Editing a nanobody against an Erysipelotrichaceae DUF3783 domain-containing protein

The target, a DUF3783 domain-containing protein from Erysipelotrichaceae: MILIYLGAQHTQQSTYQQVLQTMQLPVRFLSDAQTEATLNELFEHREHEQHAHPLSHPLMVMKDVSDAQFQRIMQQFHANGLSMERKAMWTIHNQDWSFARLAEEIEEEHRYFADREQLYAIFSASNHKDPQAYAPASWKAYAATLTRLYGQLARQEPSPQELKAMLEEAKAAEAALLPRSILNTDQ

The starting nanobody, numbered sequentially rather than by an antibody scheme: QVQLQESGGGLVQAGGSLRLSCAASGTTISSYYSGWYRQAPGKEREFVATISRGGTTNYADSVKGRFTISRDNAKNTVYLQMNSLKPEDTAVYYCAVFRPGDPDLDYWGQGTQVTVSS

Structure prediction before any mutation:
């Protein structure tokens, strides 16, 4: 069985339903008034309506869906112009989480990996910079900062808060680079 | 290969304390949620405590204020400090590491017995 919250994308509901019905996969579409119910309550139709709690993104939660079925679902969604970027399976760990709590944890995971990609992009960009194009002191500070951050990331996966701080530090170091011509004196 | 090894279980009198440990190998536990679950004879496995990647903790109502989950990333180990133990805490305790909504990244230890005598 599949739970789908669409929010602002609710006009796509019939297309989602047709694809999943063709695959013989039962689906339930959730309103804003149902997002505070637990996954088990929603899968068992035991939820009570609550105050509306809209979510920032569509979310699909699957129970008893195999890896092969999941891959076919994603292929069929793509073929029908559908994009479900937030997906999860029901587990013993999340069964008593509210749908909204699971959505928040999935969003935190997406933000974490997006920040991680940005940090690695800054490291990669540093390999294409010519040290001689920059003032020596500013280059030395920049290179020291990135070397330290790269070492920190290699030693242990940071917490979300640590990663955000590392990314902001890397951005600040890149922004502080001075072209050699800017530091040019009349001498 | 991911492996989880629990230790620290045993027999304790009511009101006593135990500290469970779960040492992980084959992965870095800071990449996962870590949790403790328990199963008493004839009952379903139940949630006890979790700690998120960012260090946010959650507890079952039955253990709030008595149990503390923690993680030492340098030792790749998760702990459960159990204080003010009651006979109803008697169970096999399981360590788990997982990601939200991904059963393929869901690992369990073998369990350790905790027995609380009255």

All structures and changes in binding described here were computed, not measured.

The first round swapped in phenylalanine in place of Pro100, in CDR3, and the nanobody ended up a far weaker predicted binder. The proline had rested against the target's Trp97 and Glu105, whereas the variant could not be placed reliably. The aromatic ring may have been too bulky, or the loop may have needed proline's rigid backbone.

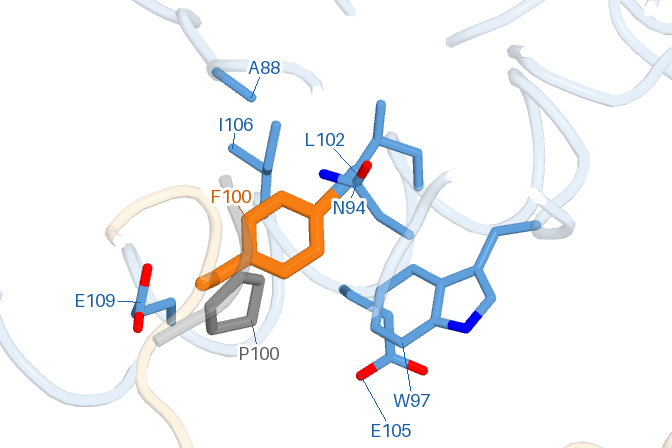
Phenylalanine (orange) in place of Pro100 (gray), with target residues in blue, including Trp97 and Glu105. Throughout, dashed lines are the polar contacts of just the one model drawn; some don't hold up in repeat predictions, and the text doesn't count them.

When the binder carried serine in place of Ala96 and histidine in place of Gly101, both in CDR3, its predicted affinity rose, and this second round supplied the best design so far. Position 96 only grazed the target's His93 either way. His101 kept glycine's backbone hydrogen bond to target Met89, and added contacts with target Ala88 and Ile106 and a hydrogen bond to Glu109. The backbone of binder Pro100 gained hydrogen bonds to target Thr91 and Asn94, while binder Arg53 left target Tyr112. A ring that can both cover nonpolar surface and bond to a carboxylate suits this site, although neither edit was tested alone.

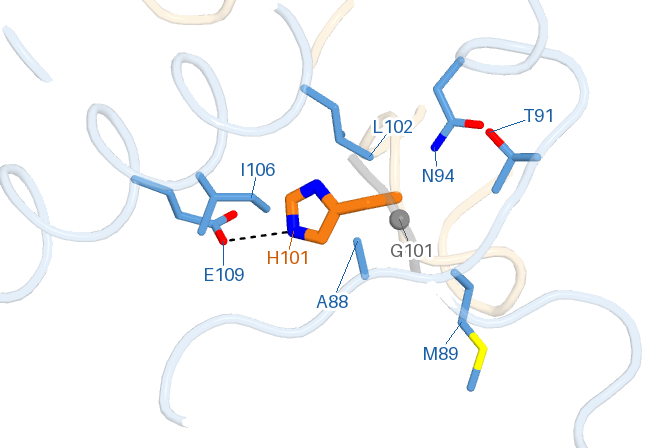
Histidine in place of Gly101, with target residues including Ala88, Met89, Ile106 and Glu109.

With glutamate in place of Arg99, threonine in place of Pro100 and leucine in place of His101 in round three, modelled binding was greatly reduced. In the best design so far, Arg99 formed a salt bridge with target Glu109, which was also His101's hydrogen-bond partner. Glutamate would be expected to repel that residue, leucine's side chain cannot bond to it, and threonine would loosen the loop. No dependable complex emerged to separate these possibilities.

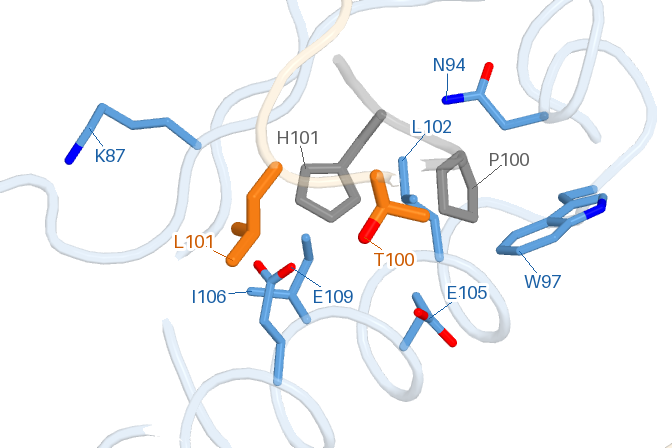
Threonine in place of Pro100 and leucine in place of His101, overlaid on the earlier pose near target Trp97, Ile106 and Glu109.

Round four brought in asparagine in place of Arg53, glutamate in place of Ser96 and leucine in place of Phe98, and the binder came out far weaker in the prediction. Arg53, in CDR2, had leaned on target Pro160, while Phe98 lay against target His93 with Ser96 close by. The variant found no convincing position. Losing a ring and adding a charge near that histidine could both have hurt, as could shortening the arginine.

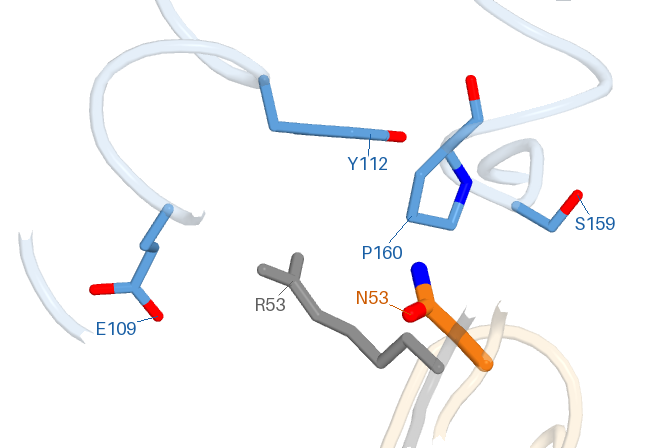
Asparagine in place of Arg53, overlaid on the earlier pose near target Tyr112 and Pro160.

When the binder carried leucine in place of Phe98, glutamine in place of Arg99 and asparagine in place of Asp102 in round five, its computed affinity fell steeply. Asp102 had only brushed target Thr91, so the likelier costs were the aromatic contact with target His93 and the salt bridge to target Glu109. That remained an inference, since the variant's placement was uncertain.

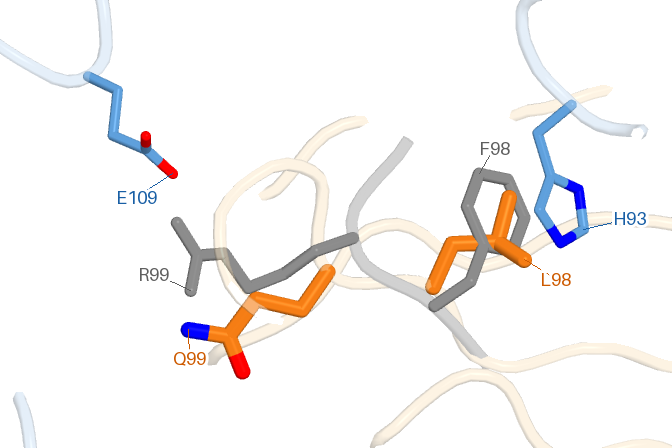
Glutamine in place of Arg99 and leucine in place of Phe98, overlaid on the earlier pose with target His93 and Glu109.

With proline in place of Ser31 in CDR1 and threonine in place of Asn58 in CDR2, predicted binding in round six was roughly maintained. Proline sat against target Glu157, which serine had hardly reached, threonine skimmed target Arg101, and binder Arg53 returned to target Tyr112. The added contacts brought no clear benefit, and neither edit was kept.

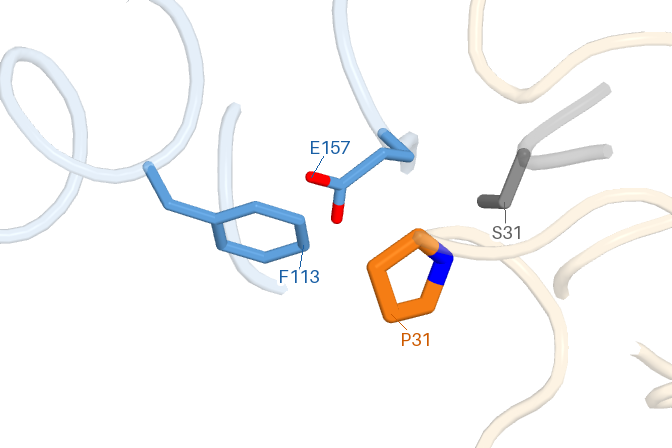
Proline in place of Ser31, with target Phe113 and Glu157.

Round seven swapped in arginine in place of Ser31, glutamate in place of Asp104 and tyrosine in place of Leu105, giving a stronger predicted binder that became the best design so far. Arg31 lay along target Glu157 and formed a salt bridge with it, though it also approached the positive charge of target Arg116. In CDR3, Glu104 stayed near the similarly charged target Asp67, and position 105 had no lasting contact before or after. Binder Arg53 lost touch with target Pro160. The visible gain was at position 31, but the credit could not be divided among the three edits.

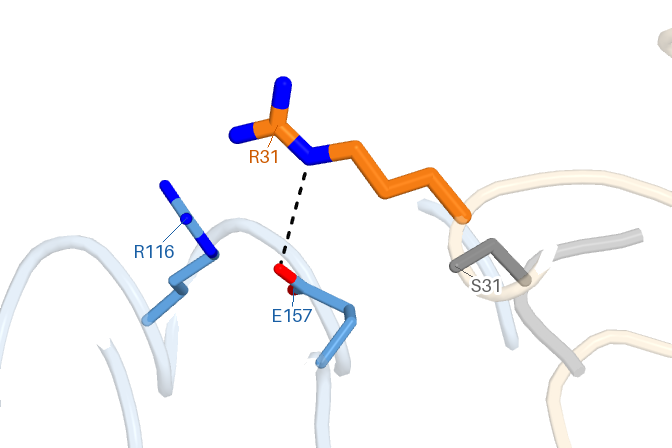
Arginine in place of Ser31, with target Arg116 and Glu157.

When the binder carried leucine in place of Pro100 in round eight, its predicted affinity dropped sharply. Leucine contacted target Trp97 and Glu105, but the nanobody shifted, and the backbone at position 100 bonded to target Glu109 instead of Thr91 and Asn94. Binder His101 lost target Ala88 and its backbone bond to Met89, and binder Tyr33 no longer lay against target Glu105. New contacts from binder Tyr32 and Arg99 to target Phe113 did not compensate. Proline's value seemed to lie in shaping the loop so that its backbone could meet the target.

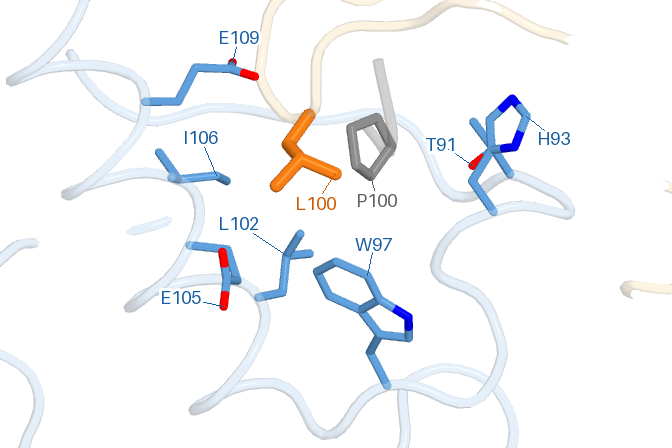
Leucine in place of Pro100, with target residues including Thr91, Trp97, Glu105 and Glu109.

With arginine in place of Tyr33, leucine in place of Phe98 and arginine in place of Pro103 in round nine, binding was predicted to be much reduced. Tyr33, in CDR1, had covered target Trp97 and hydrogen-bonded to Glu105. Phe98 had met target His93, and Pro103 had rested on target Met89 and Thr91. Three rings gave way to more flexible side chains, which plausibly spoiled the fit, but there was no trustworthy complex to inspect.

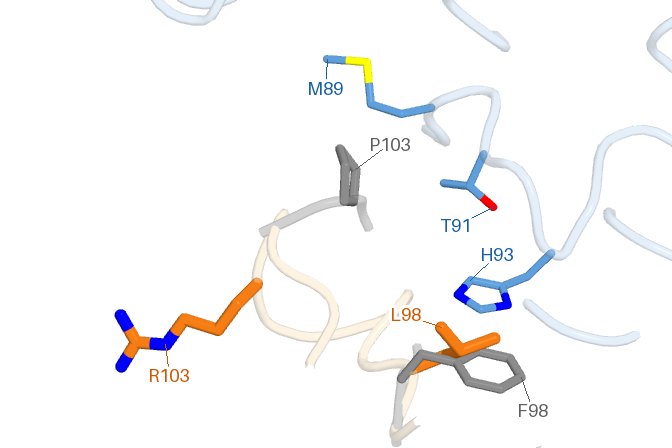
Arginine in place of Pro103 and leucine in place of Phe98, overlaid on the earlier pose with target Met89, Thr91 and His93.

Round ten put leucine in place of Asn58 and arginine in place of Asp106, and the nanobody ended up a far weaker binder in the model. Asn58 had made only glancing contact with target Arg101, whereas Asp106, in CDR3, had hydrogen-bonded to target His93. Losing that bond was the more obvious suspect, though the edits came together and the variant had no well-defined position.

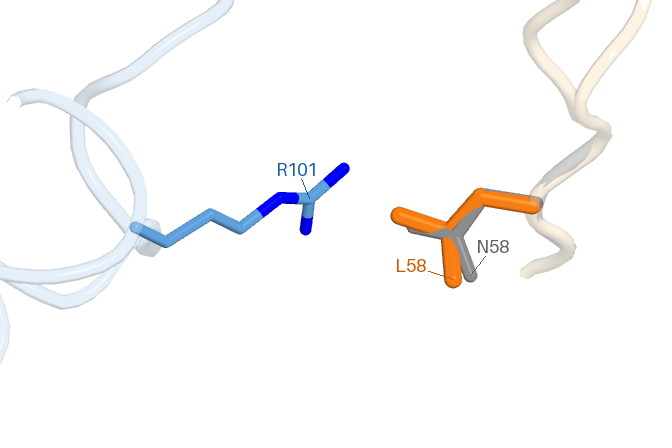
Leucine in place of Asn58, overlaid on the earlier pose with target Arg101.

When the binder carried alanine in place of Tyr33 in round eleven, its computed affinity fell a long way. Alanine made no persistent contact, and a new one between binder Pro100 and target Glu105 did not make up the difference. This single edit showed that the tyrosine mattered, probably because it offered both a ring for target Trp97 and a hydroxyl for Glu105.

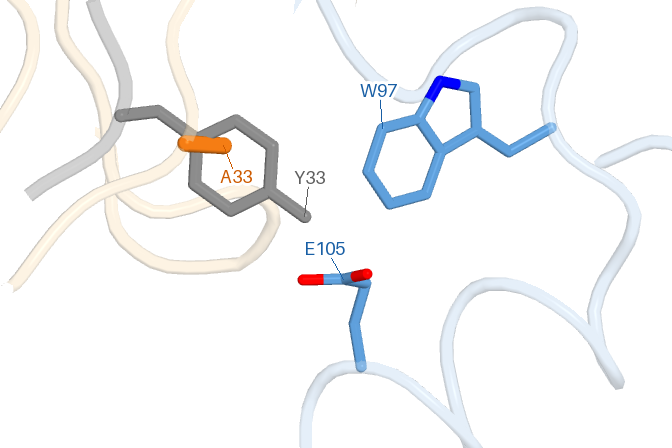
Alanine in place of Tyr33, with target Trp97 and Glu105.

With isoleucine in place of Phe98 and threonine in place of Asp102 in round twelve, expected binding was greatly reduced. The variant could not be seated with any certainty. A branched aliphatic side chain may be a poor substitute for a flat ring against target His93, while Asp102 had little contact to lose. Every variant lacking Phe98 had fared badly, but each had carried other edits too.

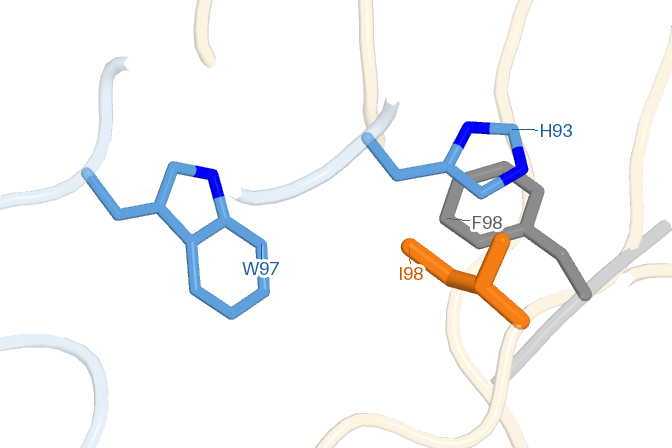
Isoleucine in place of Phe98, with target His93 and Trp97.

Round thirteen swapped in arginine in place of Asp106 on its own, and the result was a far weaker predicted binder. The hydrogen bond to target His93 disappeared, arginine found no stable partner, and the nanobody sat differently on the target. This edit was therefore damaging even without its companion from round ten, presumably because a long, positive donor cannot stand in for a short, negative acceptor.

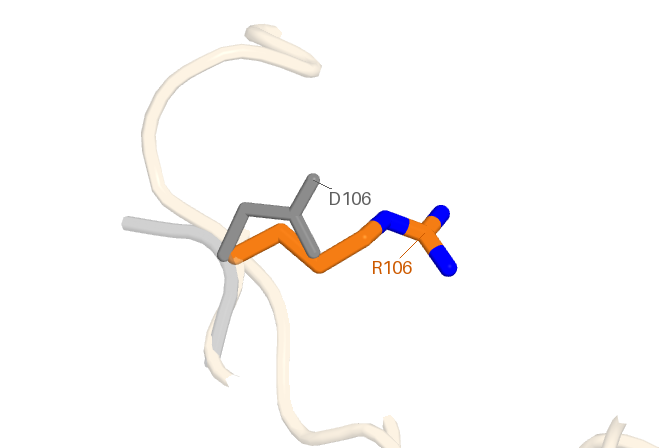
Arginine in place of Asp106, with the earlier binder overlaid on the new pose.

When the binder carried lysine in place of Arg31 in round fourteen, its predicted affinity rose, making this the best design so far. Lysine stayed against target Glu157 but had neither arginine's salt bridge nor its close approach to target Arg116. Relief from that repulsion may have outweighed the lost bridge. Touching Glu157 was unlikely to be the whole explanation, since proline had done so in round six without a clear gain.

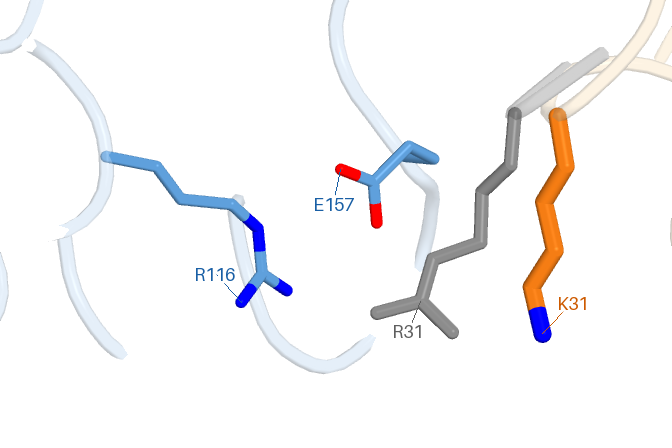
Lysine in place of Arg31, with target Arg116 and Glu157.

With leucine in place of Pro100 applied to this newer design in round fifteen, modelled binding was again much reduced. Leucine reached target Trp97, Glu105 and Ile106, and binder Arg53 gained a salt bridge to target Glu109. But the nanobody had shifted, giving up the backbone bonds to target Met89, Thr91 and Asn94 and the contact with Ala88. As in round eight, the alignment of the loop appeared to matter more than added side-chain contact.

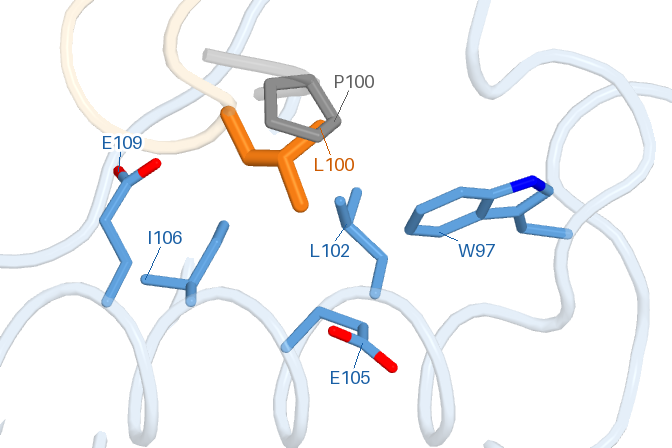
Leucine in place of Pro100, with the earlier binder overlaid on the new pose near target Trp97, Glu105, Ile106 and Glu109.

Round sixteen put aspartate in place of Arg53, and the binder came out far weaker by prediction. Arginine had been lying against target Tyr112, while aspartate held no contact. That contact had come and gone in earlier rounds without tracking the outcome, so its loss hardly explained so large a drop. Bringing a negative charge toward target Glu109 and Glu157 may have contributed.

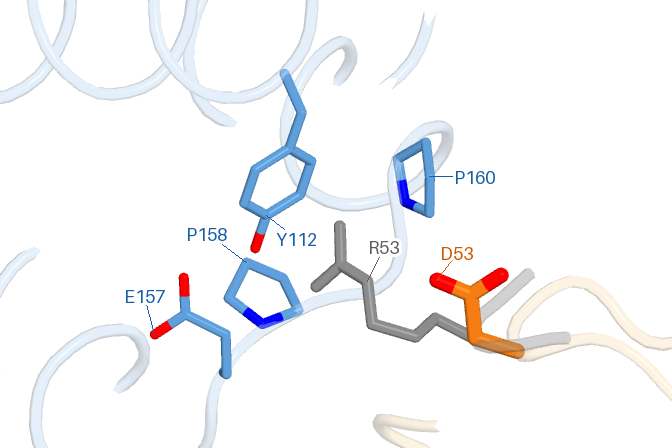
Aspartate in place of Arg53, with target Tyr112, Glu157, Pro158 and Pro160.

When the binder carried glycine in place of Ser30, glycine in place of Tyr33 and aspartate in place of Pro100 in round seventeen, its computed affinity fell heavily. No reliable arrangement with the target emerged. Ser30 had only skirted target Gln156 and Glu157, but the other edits removed both rings that lay against target Trp97, at positions where single edits had already been costly.

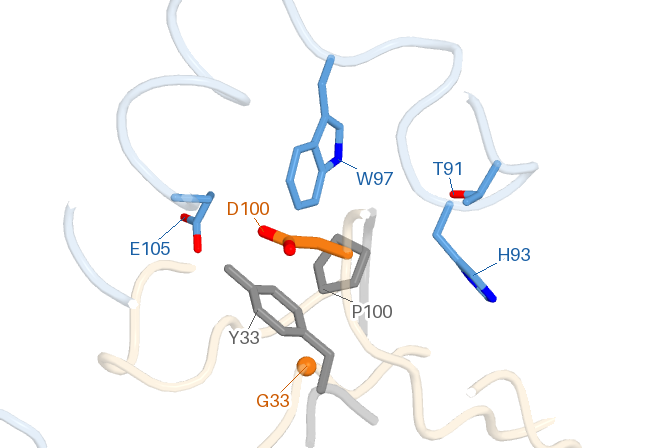
Aspartate in place of Pro100 and glycine in place of Tyr33, with target Thr91, His93, Trp97 and Glu105.

The best design overall came from round fourteen: QVQLQESGGGLVQAGGSLRLSCAASGTTISKYYSGWYRQAPGKEREFVATISRGGTTNYADSVKGRFTISRDNAKNTVYLQMNSLKPEDTAVYYCSVFRPHDPEYDYWGQGTQVTVSS

It carried lysine in place of Ser31, serine in place of Ala96, histidine in place of Gly101, glutamate in place of Asp104 and tyrosine in place of Leu105. Its predicted binding was far better than that of the start, and its interface was modelled with confidence.

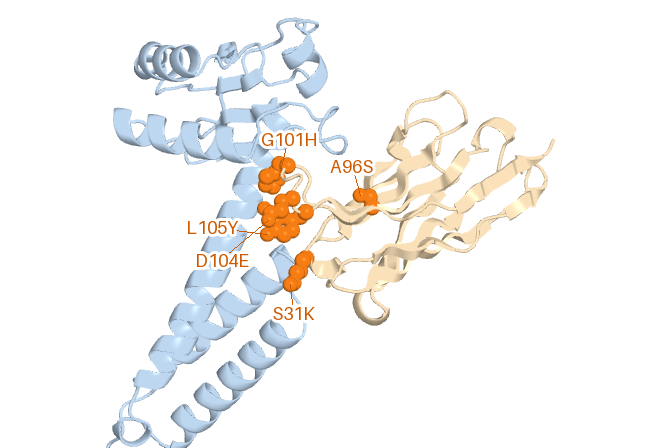
The whole final complex, with the target pale blue, the binder pale orange and side chains that differ from the start as orange spheres.

The predictions favored a binder whose CDR3 backbone bonded to target Met89, Thr91 and Asn94, with proline at position 100 apparently setting the shape. In the best design, binder His101 and Arg99 offered a hydrogen bond and a positive charge to target Glu109, and binder Pro103 covered target Met89. The target's His93 was surrounded by the binder's aromatic Phe98 and framework Tyr37 and Trp108, with a short acceptor supplied by Asp106. The predictions also favored tyrosine at 33 against target Trp97 and Glu105, arginine over aspartate at 53 near target Tyr112, and lysine over arginine at 31 beside target Glu157. The separate contributions of binder Ser96, His101, Glu104 and Tyr105 remained unresolved. The changes to avoid were replacing Pro100 with a bulkier side chain, trimming away Tyr33, reversing the charge at 53 or 106 and, on less direct evidence, giving up the ring at 98 or the positive charge at 99.